The target was GFA, a glutathione-dependent formaldehyde-activating protein from Pseudomonadota. Its binding site spanned several strands and the neighboring helices and loops, and the binder was a 119-residue nanobody.

Target sequence: MTILKGSCHCGNIQFEVHTGLRDIVKCNCSLCSRKNALMAQAEPEEFVLVSGEDSLGLYQWNTGVARHYFCKNCGIYTHHWRRSKPCFAYNVACIEGVDKDNITEFTQVDGRSFSVTKED

Starting nanobody: EVQLVESGGGLVQAGGSLRLFCAASGFTVSDYWMAWLRQAPGKRREWVALIEDDGYTHYAKSVKDRFTISRDNAKNTVSLQMNSLKPEDTAIYFCAKAQTAGGLGLASWGQGTQVTVSS

Numbering runs sequentially along each chain, without an antibody scheme. All structures here were predicted, and every binding outcome was computed from their interfaces rather than measured.

At the start, the nanobody's acidic CDR2 residues E52, D53 and D54 formed salt bridges with the target's R67 and R83. W33 in CDR1 rested against target W81 and F88, while CDR3 hydrogen-bonded through its backbone to target P44, L49 and H79.

## Step 1: All three loops

W33P+E52D+Y56K+L104N gave much lower predicted affinity. The variant could not be placed reliably, so its contacts are unknown. Binder W33 had lain against target W81 and F88, and binder L104 against target P44 and E45. Losing this packing may have mattered, but so may the CDR2 changes near the target's arginines.

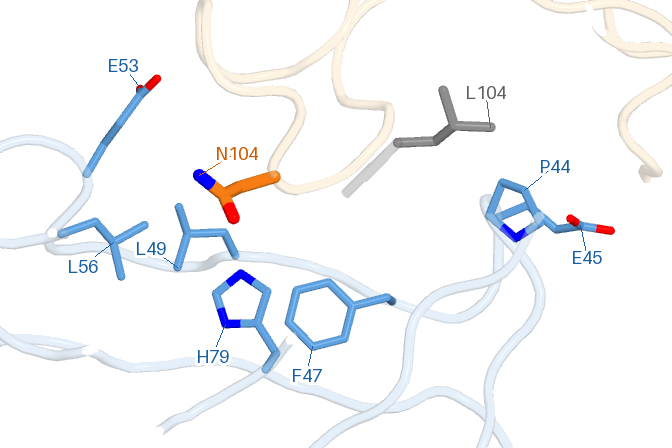
L104N, overlaid on the earlier pose near target P44 and E45, with the old side chain gray, the new one orange and target residues blue. Here and below, any dashes link polar atoms that lie close in one sampled model; the text counts only contacts that most of the models share.

## Step 2: Positions 33, 58 and 103

The predicted effect of W33V+H58D+G103Y was strongly negative, again without a dependable pose. Valine removed the binder ring that had met target W81 and F88. Binder G103 had only grazed target P44, F47 and F88, and there may have been little room for tyrosine.

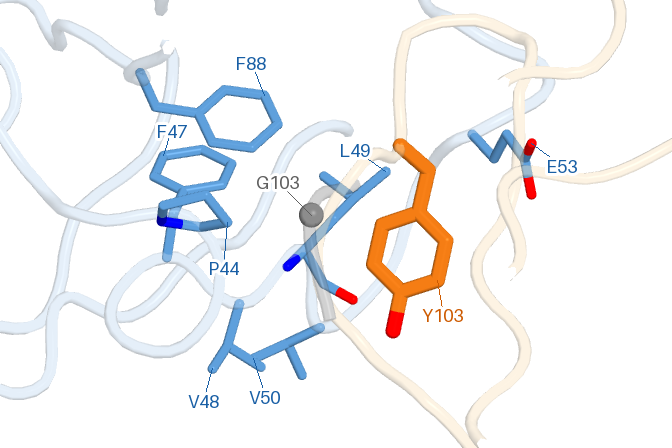
G103Y, overlaid on the earlier pose beside target P44, F47 and F88.

## Step 3: Charges and a ring

With E52D+Y56K+A101Y+L106K, predicted affinity was lower. Binder Y101 added packing against target E53 and L56. However, shortening binder E52 cost its salt bridges to target R67 and R83 and its hydrogen bond to target W81, while binder K56 lost the tyrosine's contact with target R83. The CDR2 losses plausibly outweighed the new packing.

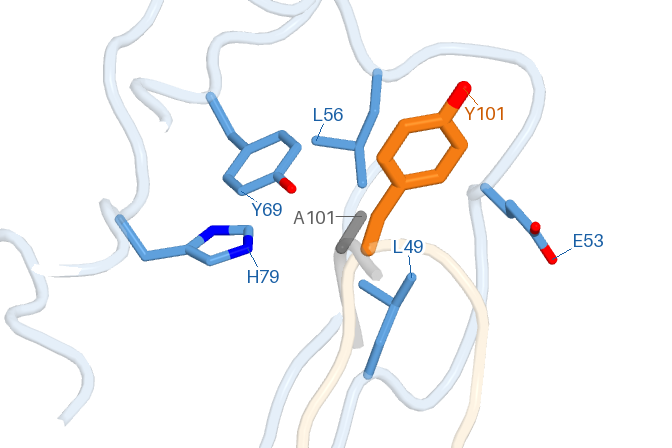
A101Y with target E53, L56, Y69 and H79.

## Step 4: Position 54 and CDR3

Predicted affinity was far lower for D54L+Q99N+G103Y+L104K. No trustworthy pose emerged to explain it. Leucine could not reproduce binder D54's salt bridge to target R83, and CDR3 acquired both bulk and charge where it had approached target P44.

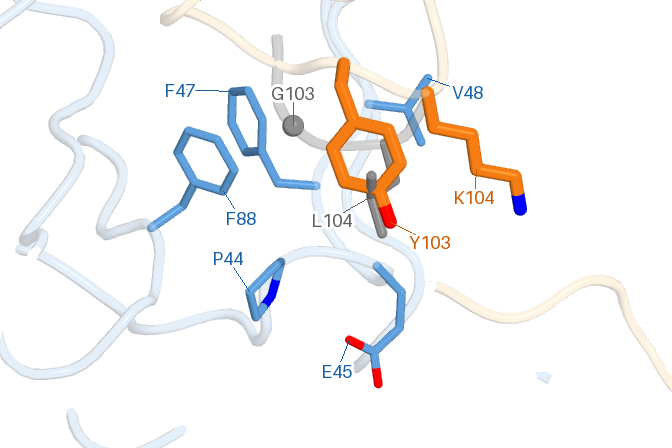
L104K and G103Y with target P44, E45, F47 and F88.

## Step 5: Serine at 58

H58S had a positive predicted effect and was carried forward. The binder's histidine had contacted target W81, R83 and P86, whereas serine kept only P86. The contacts alone do not explain the gain, although removing the ring may have eased crowding.

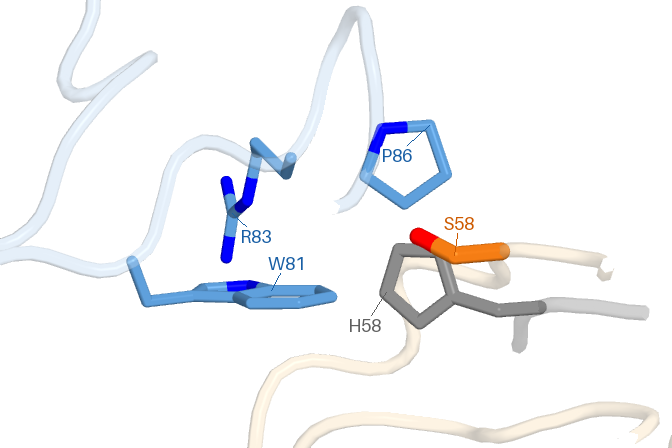
H58S beside target W81, R83 and P86.

## Step 6: Exchanging tyrosines

Against the new best design so far, D54Y+Y59L+G102Y had much lower predicted affinity. Binder position 54 lost its salt bridge to target R83. Binder Y102 leaned on target Y69 but lacked glycine's backbone hydrogen bond to target L49. Either loss could have contributed, while binder position 59 remained marginal.

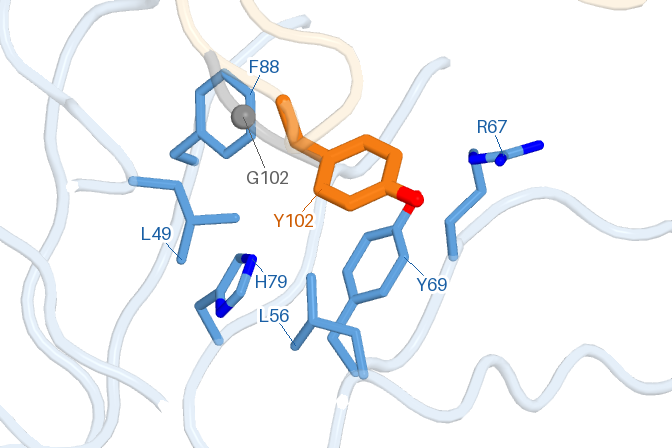
G102Y with target L49, Y69 and H79.

## Step 7: Larger hydrophobic side chains

D54W+G103L+G105I produced a large negative predicted effect, and the binding pose became uncertain. Binder G105 had shared a backbone hydrogen bond with target F47. Glycine permits close approaches and unusual backbone angles, so replacing it may have distorted CDR3. The binder also gave up the charge at 54 that had paired with target R83.

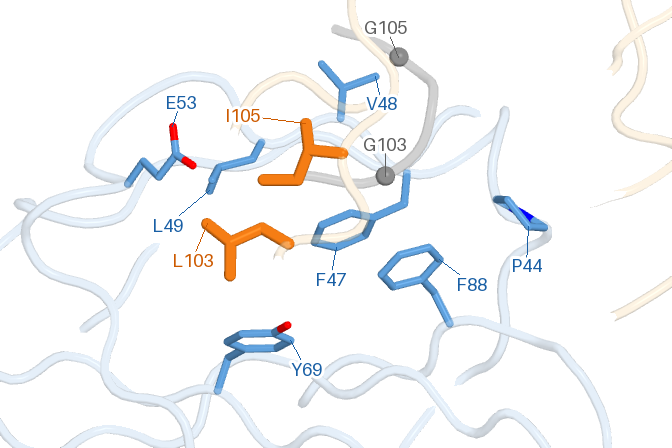
G105I and G103L, overlaid on the earlier pose near target P44, F47 and V48.

## Step 8: Alanine at 102

G102A left predicted affinity about the same and was not kept. The binder's alanine preserved the backbone hydrogen bond to target L49 and added packing against that residue. A methyl group apparently fitted here without offering a clear benefit.

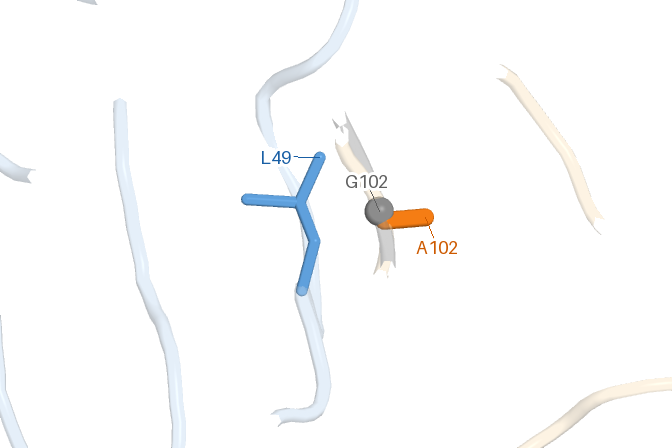
G102A next to target L49.

## Step 9: Glycine and two asparagines

Y56G+S58N+Q99N lowered predicted affinity. New hydrogen bonds did form, from binder N58 to the backbone of target R83, binder N99 to target E53, and binder T100 to target Y69. But the binder's Y56 ring no longer covered target R83. Polar groups must shed water to pair up, which may be why these bonds did not compensate.

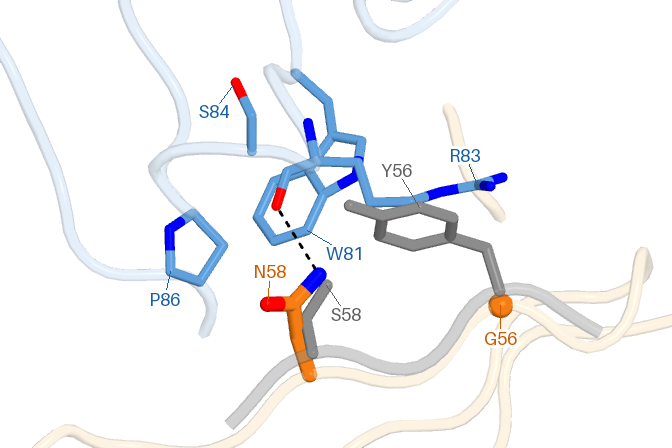
S58N and Y56G with target W81, R83 and P86.

## Step 10: Lysine at 104

On its own, L104K had a negative predicted effect. The binder's leucine had nestled against target P44 and E45, with a backbone hydrogen bond to P44, whereas lysine held no consistent contact. The bond between binder G102 and target L49 also disappeared. Despite the nearby glutamate, this spot seemed to prefer a hydrophobic side chain that helped seat the loop.

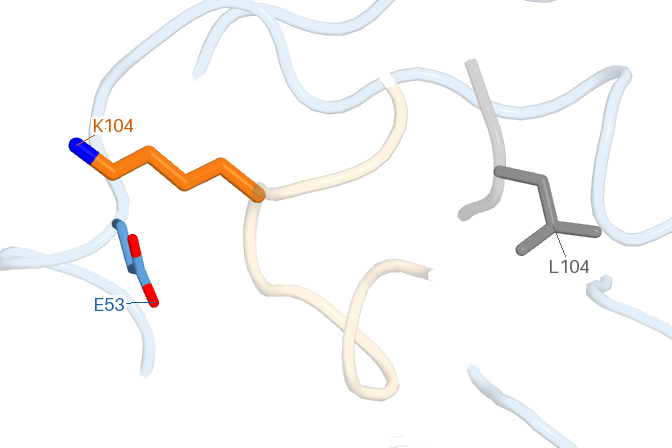
L104K and target E53, with the old binder overlaid on the new pose.

## Step 11: Tryptophan at 59

The predicted effect of Y59W was essentially neutral, and the tyrosine stayed. Both rings merely brushed target P86, suggesting that this binder position contributed little to the interface.

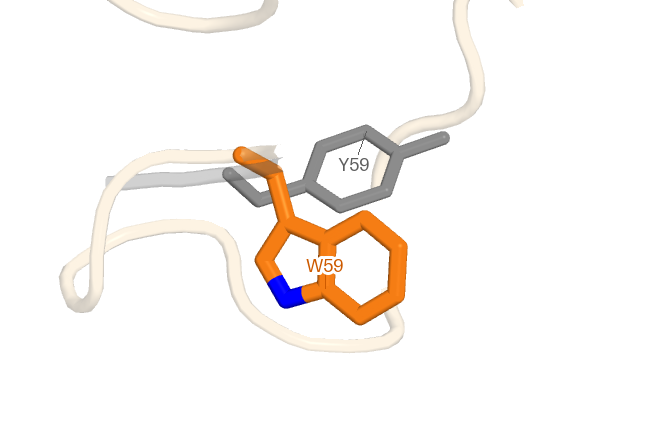
Y59W, with no target residue near enough to draw.

## Step 12: Three prolines and alanine

Predicted affinity was higher with T57P+Q99P+T100P+G102A, which became the best design so far. Binder A102 again met target L49, and binder L104 gained a backbone hydrogen bond to target F47. The prolines made little or no contact, and binder position 99 actually loosened its contact with target E53.

Because G102A alone had been neutral, the prolines probably contributed, perhaps by restricting the loops to a suitable shape. None was tested separately.

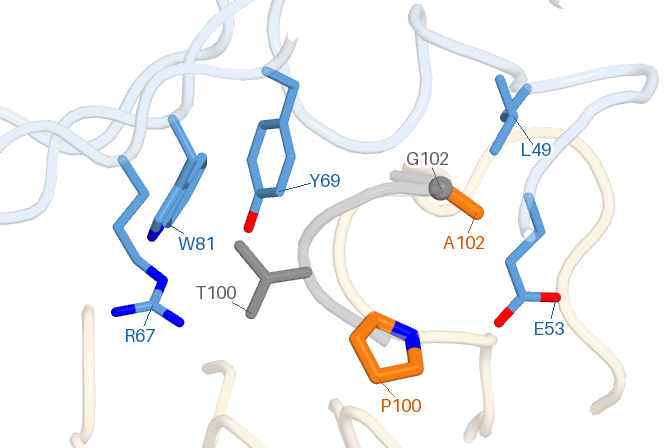
G102A and T100P with target L49, E53 and Y69.

## Step 13: CDR2 and position 105

For Y56T+S58A+Y59H+G105Q, the predicted effect was negative. The substituted CDR2 positions kept similar contacts, and binder D53 and D54 gained salt bridges to target R67. Binder Q105 reached target H18 and V48, but binder positions 104 and 105 both lost their backbone hydrogen bonds to target F47. That pairing may have been worth more than the new side-chain contacts.

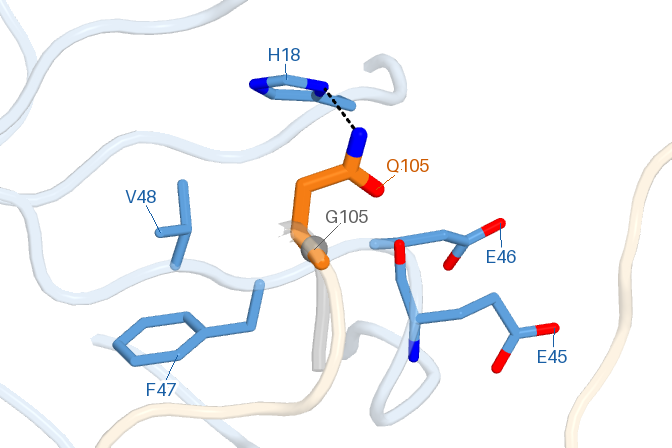
G105Q with target H18, F47 and V48.

## Step 14: Aspartate at 56

Y56D resulted in lower predicted affinity. The aspartate stayed against target R83 and formed a salt bridge with it, while binder D54 gained one to target R67, so the contacts do not account for the drop. Perhaps an aromatic ring suited the arginine better than another negative charge in an already acidic loop.

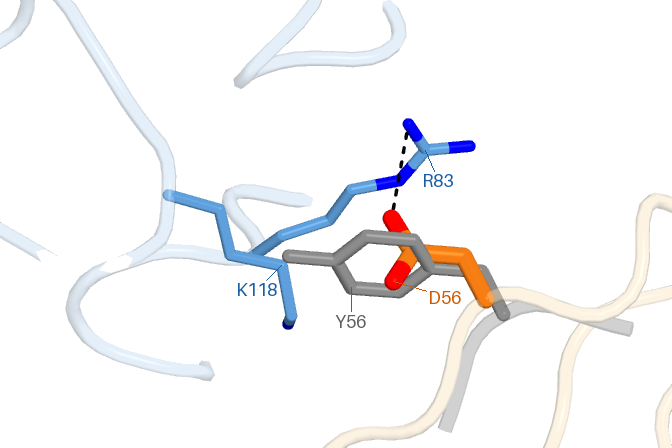
Y56D near target R83 and K118.

## Step 15: Resizing CDR3 side chains

A101G+L104F+L106G raised predicted affinity, and all three substitutions were kept. Binder F104 retained leucine's packing on target P44 and its backbone bonds to target P44 and F47. The new glycines gave up packing on target Y69 and V48, though binder G101 still bonded to target H79.

Elsewhere, binder W33 and E52 settled against target R67, and binder D53 formed a salt bridge with it. The reshaped loop may have let the whole nanobody sit better, but no single substitution can take the credit.

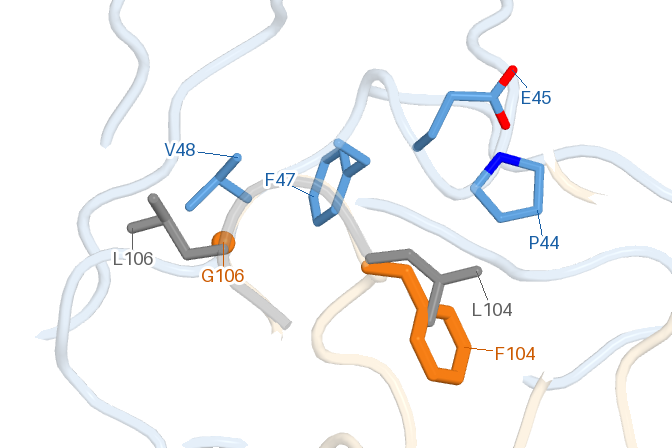
L104F and L106G with target P44, F47 and V48.

## Step 16: Aromatics at 33, 103 and 105

Predicted affinity fell sharply with W33Y+G103W+G105W. Binder Y33 hydrogen-bonded to target R67 but lost target W81 and F88. Binder W103 found contacts with target P44, L49 and F88, yet binder W105 lacked glycine's backbone bonds to target P44 and F47. Binder W47 also lost hold of target E43, suggesting that the added bulk displaced the nanobody.

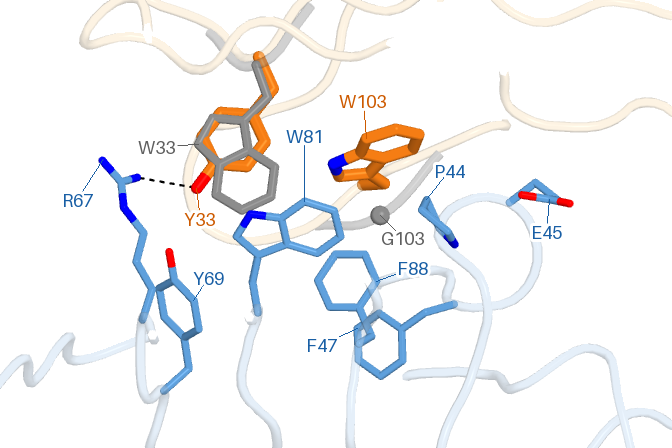
W33Y and G103W with target P44, R67, W81 and F88.

## The resulting design

The best design overall came from step 15, with far higher predicted affinity than the start. It carried T57P+H58S+Q99P+T100P+A101G+G102A+L104F+L106G.

Final nanobody: EVQLVESGGGLVQAGGSLRLFCAASGFTVSDYWMAWLRQAPGKRREWVALIEDDGYPSYAKSVKDRFTISRDNAKNTVSLQMNSLKPEDTAIYFCAKAPPGAGFGGASWGQGTQVTVSS

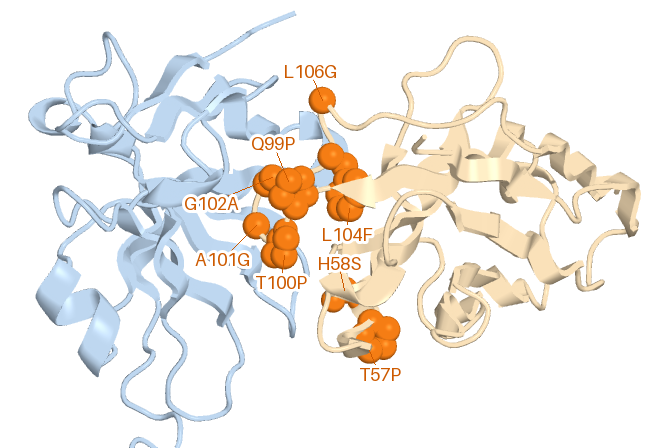
The final complex, with the target pale blue, the binder pale orange and side chains that differ from the start as orange spheres.

## What GFA wants from a binder

The predictions favored acidic binder residues at 52 to 54 facing target R67 and R83, with tyrosine at 56 and serine at 58. Binder W33 covered target R67, W81 and F88. Binder W47 and L50 also packed around target P44 and W81, though neither was varied.

In CDR3, the favored design paired its backbone with target P44, F47 and L49. It had small residues at binder positions 101 and 102, glycines at 103 and 105, and a hydrophobic side chain at 104, with prolines at 99 and 100 possibly steadying the loop.

The predictions argued directly against lysine at binder position 104 and aspartate at 56. Replacing binder W33, E52 or D54, or adding large side chains at 102, 103 or 105, also accompanied lower predicted affinity, though only combinations were tested. Overall, they favored preserving the close backbone fit and the packing around the target's arginines over adding polar contacts at their expense.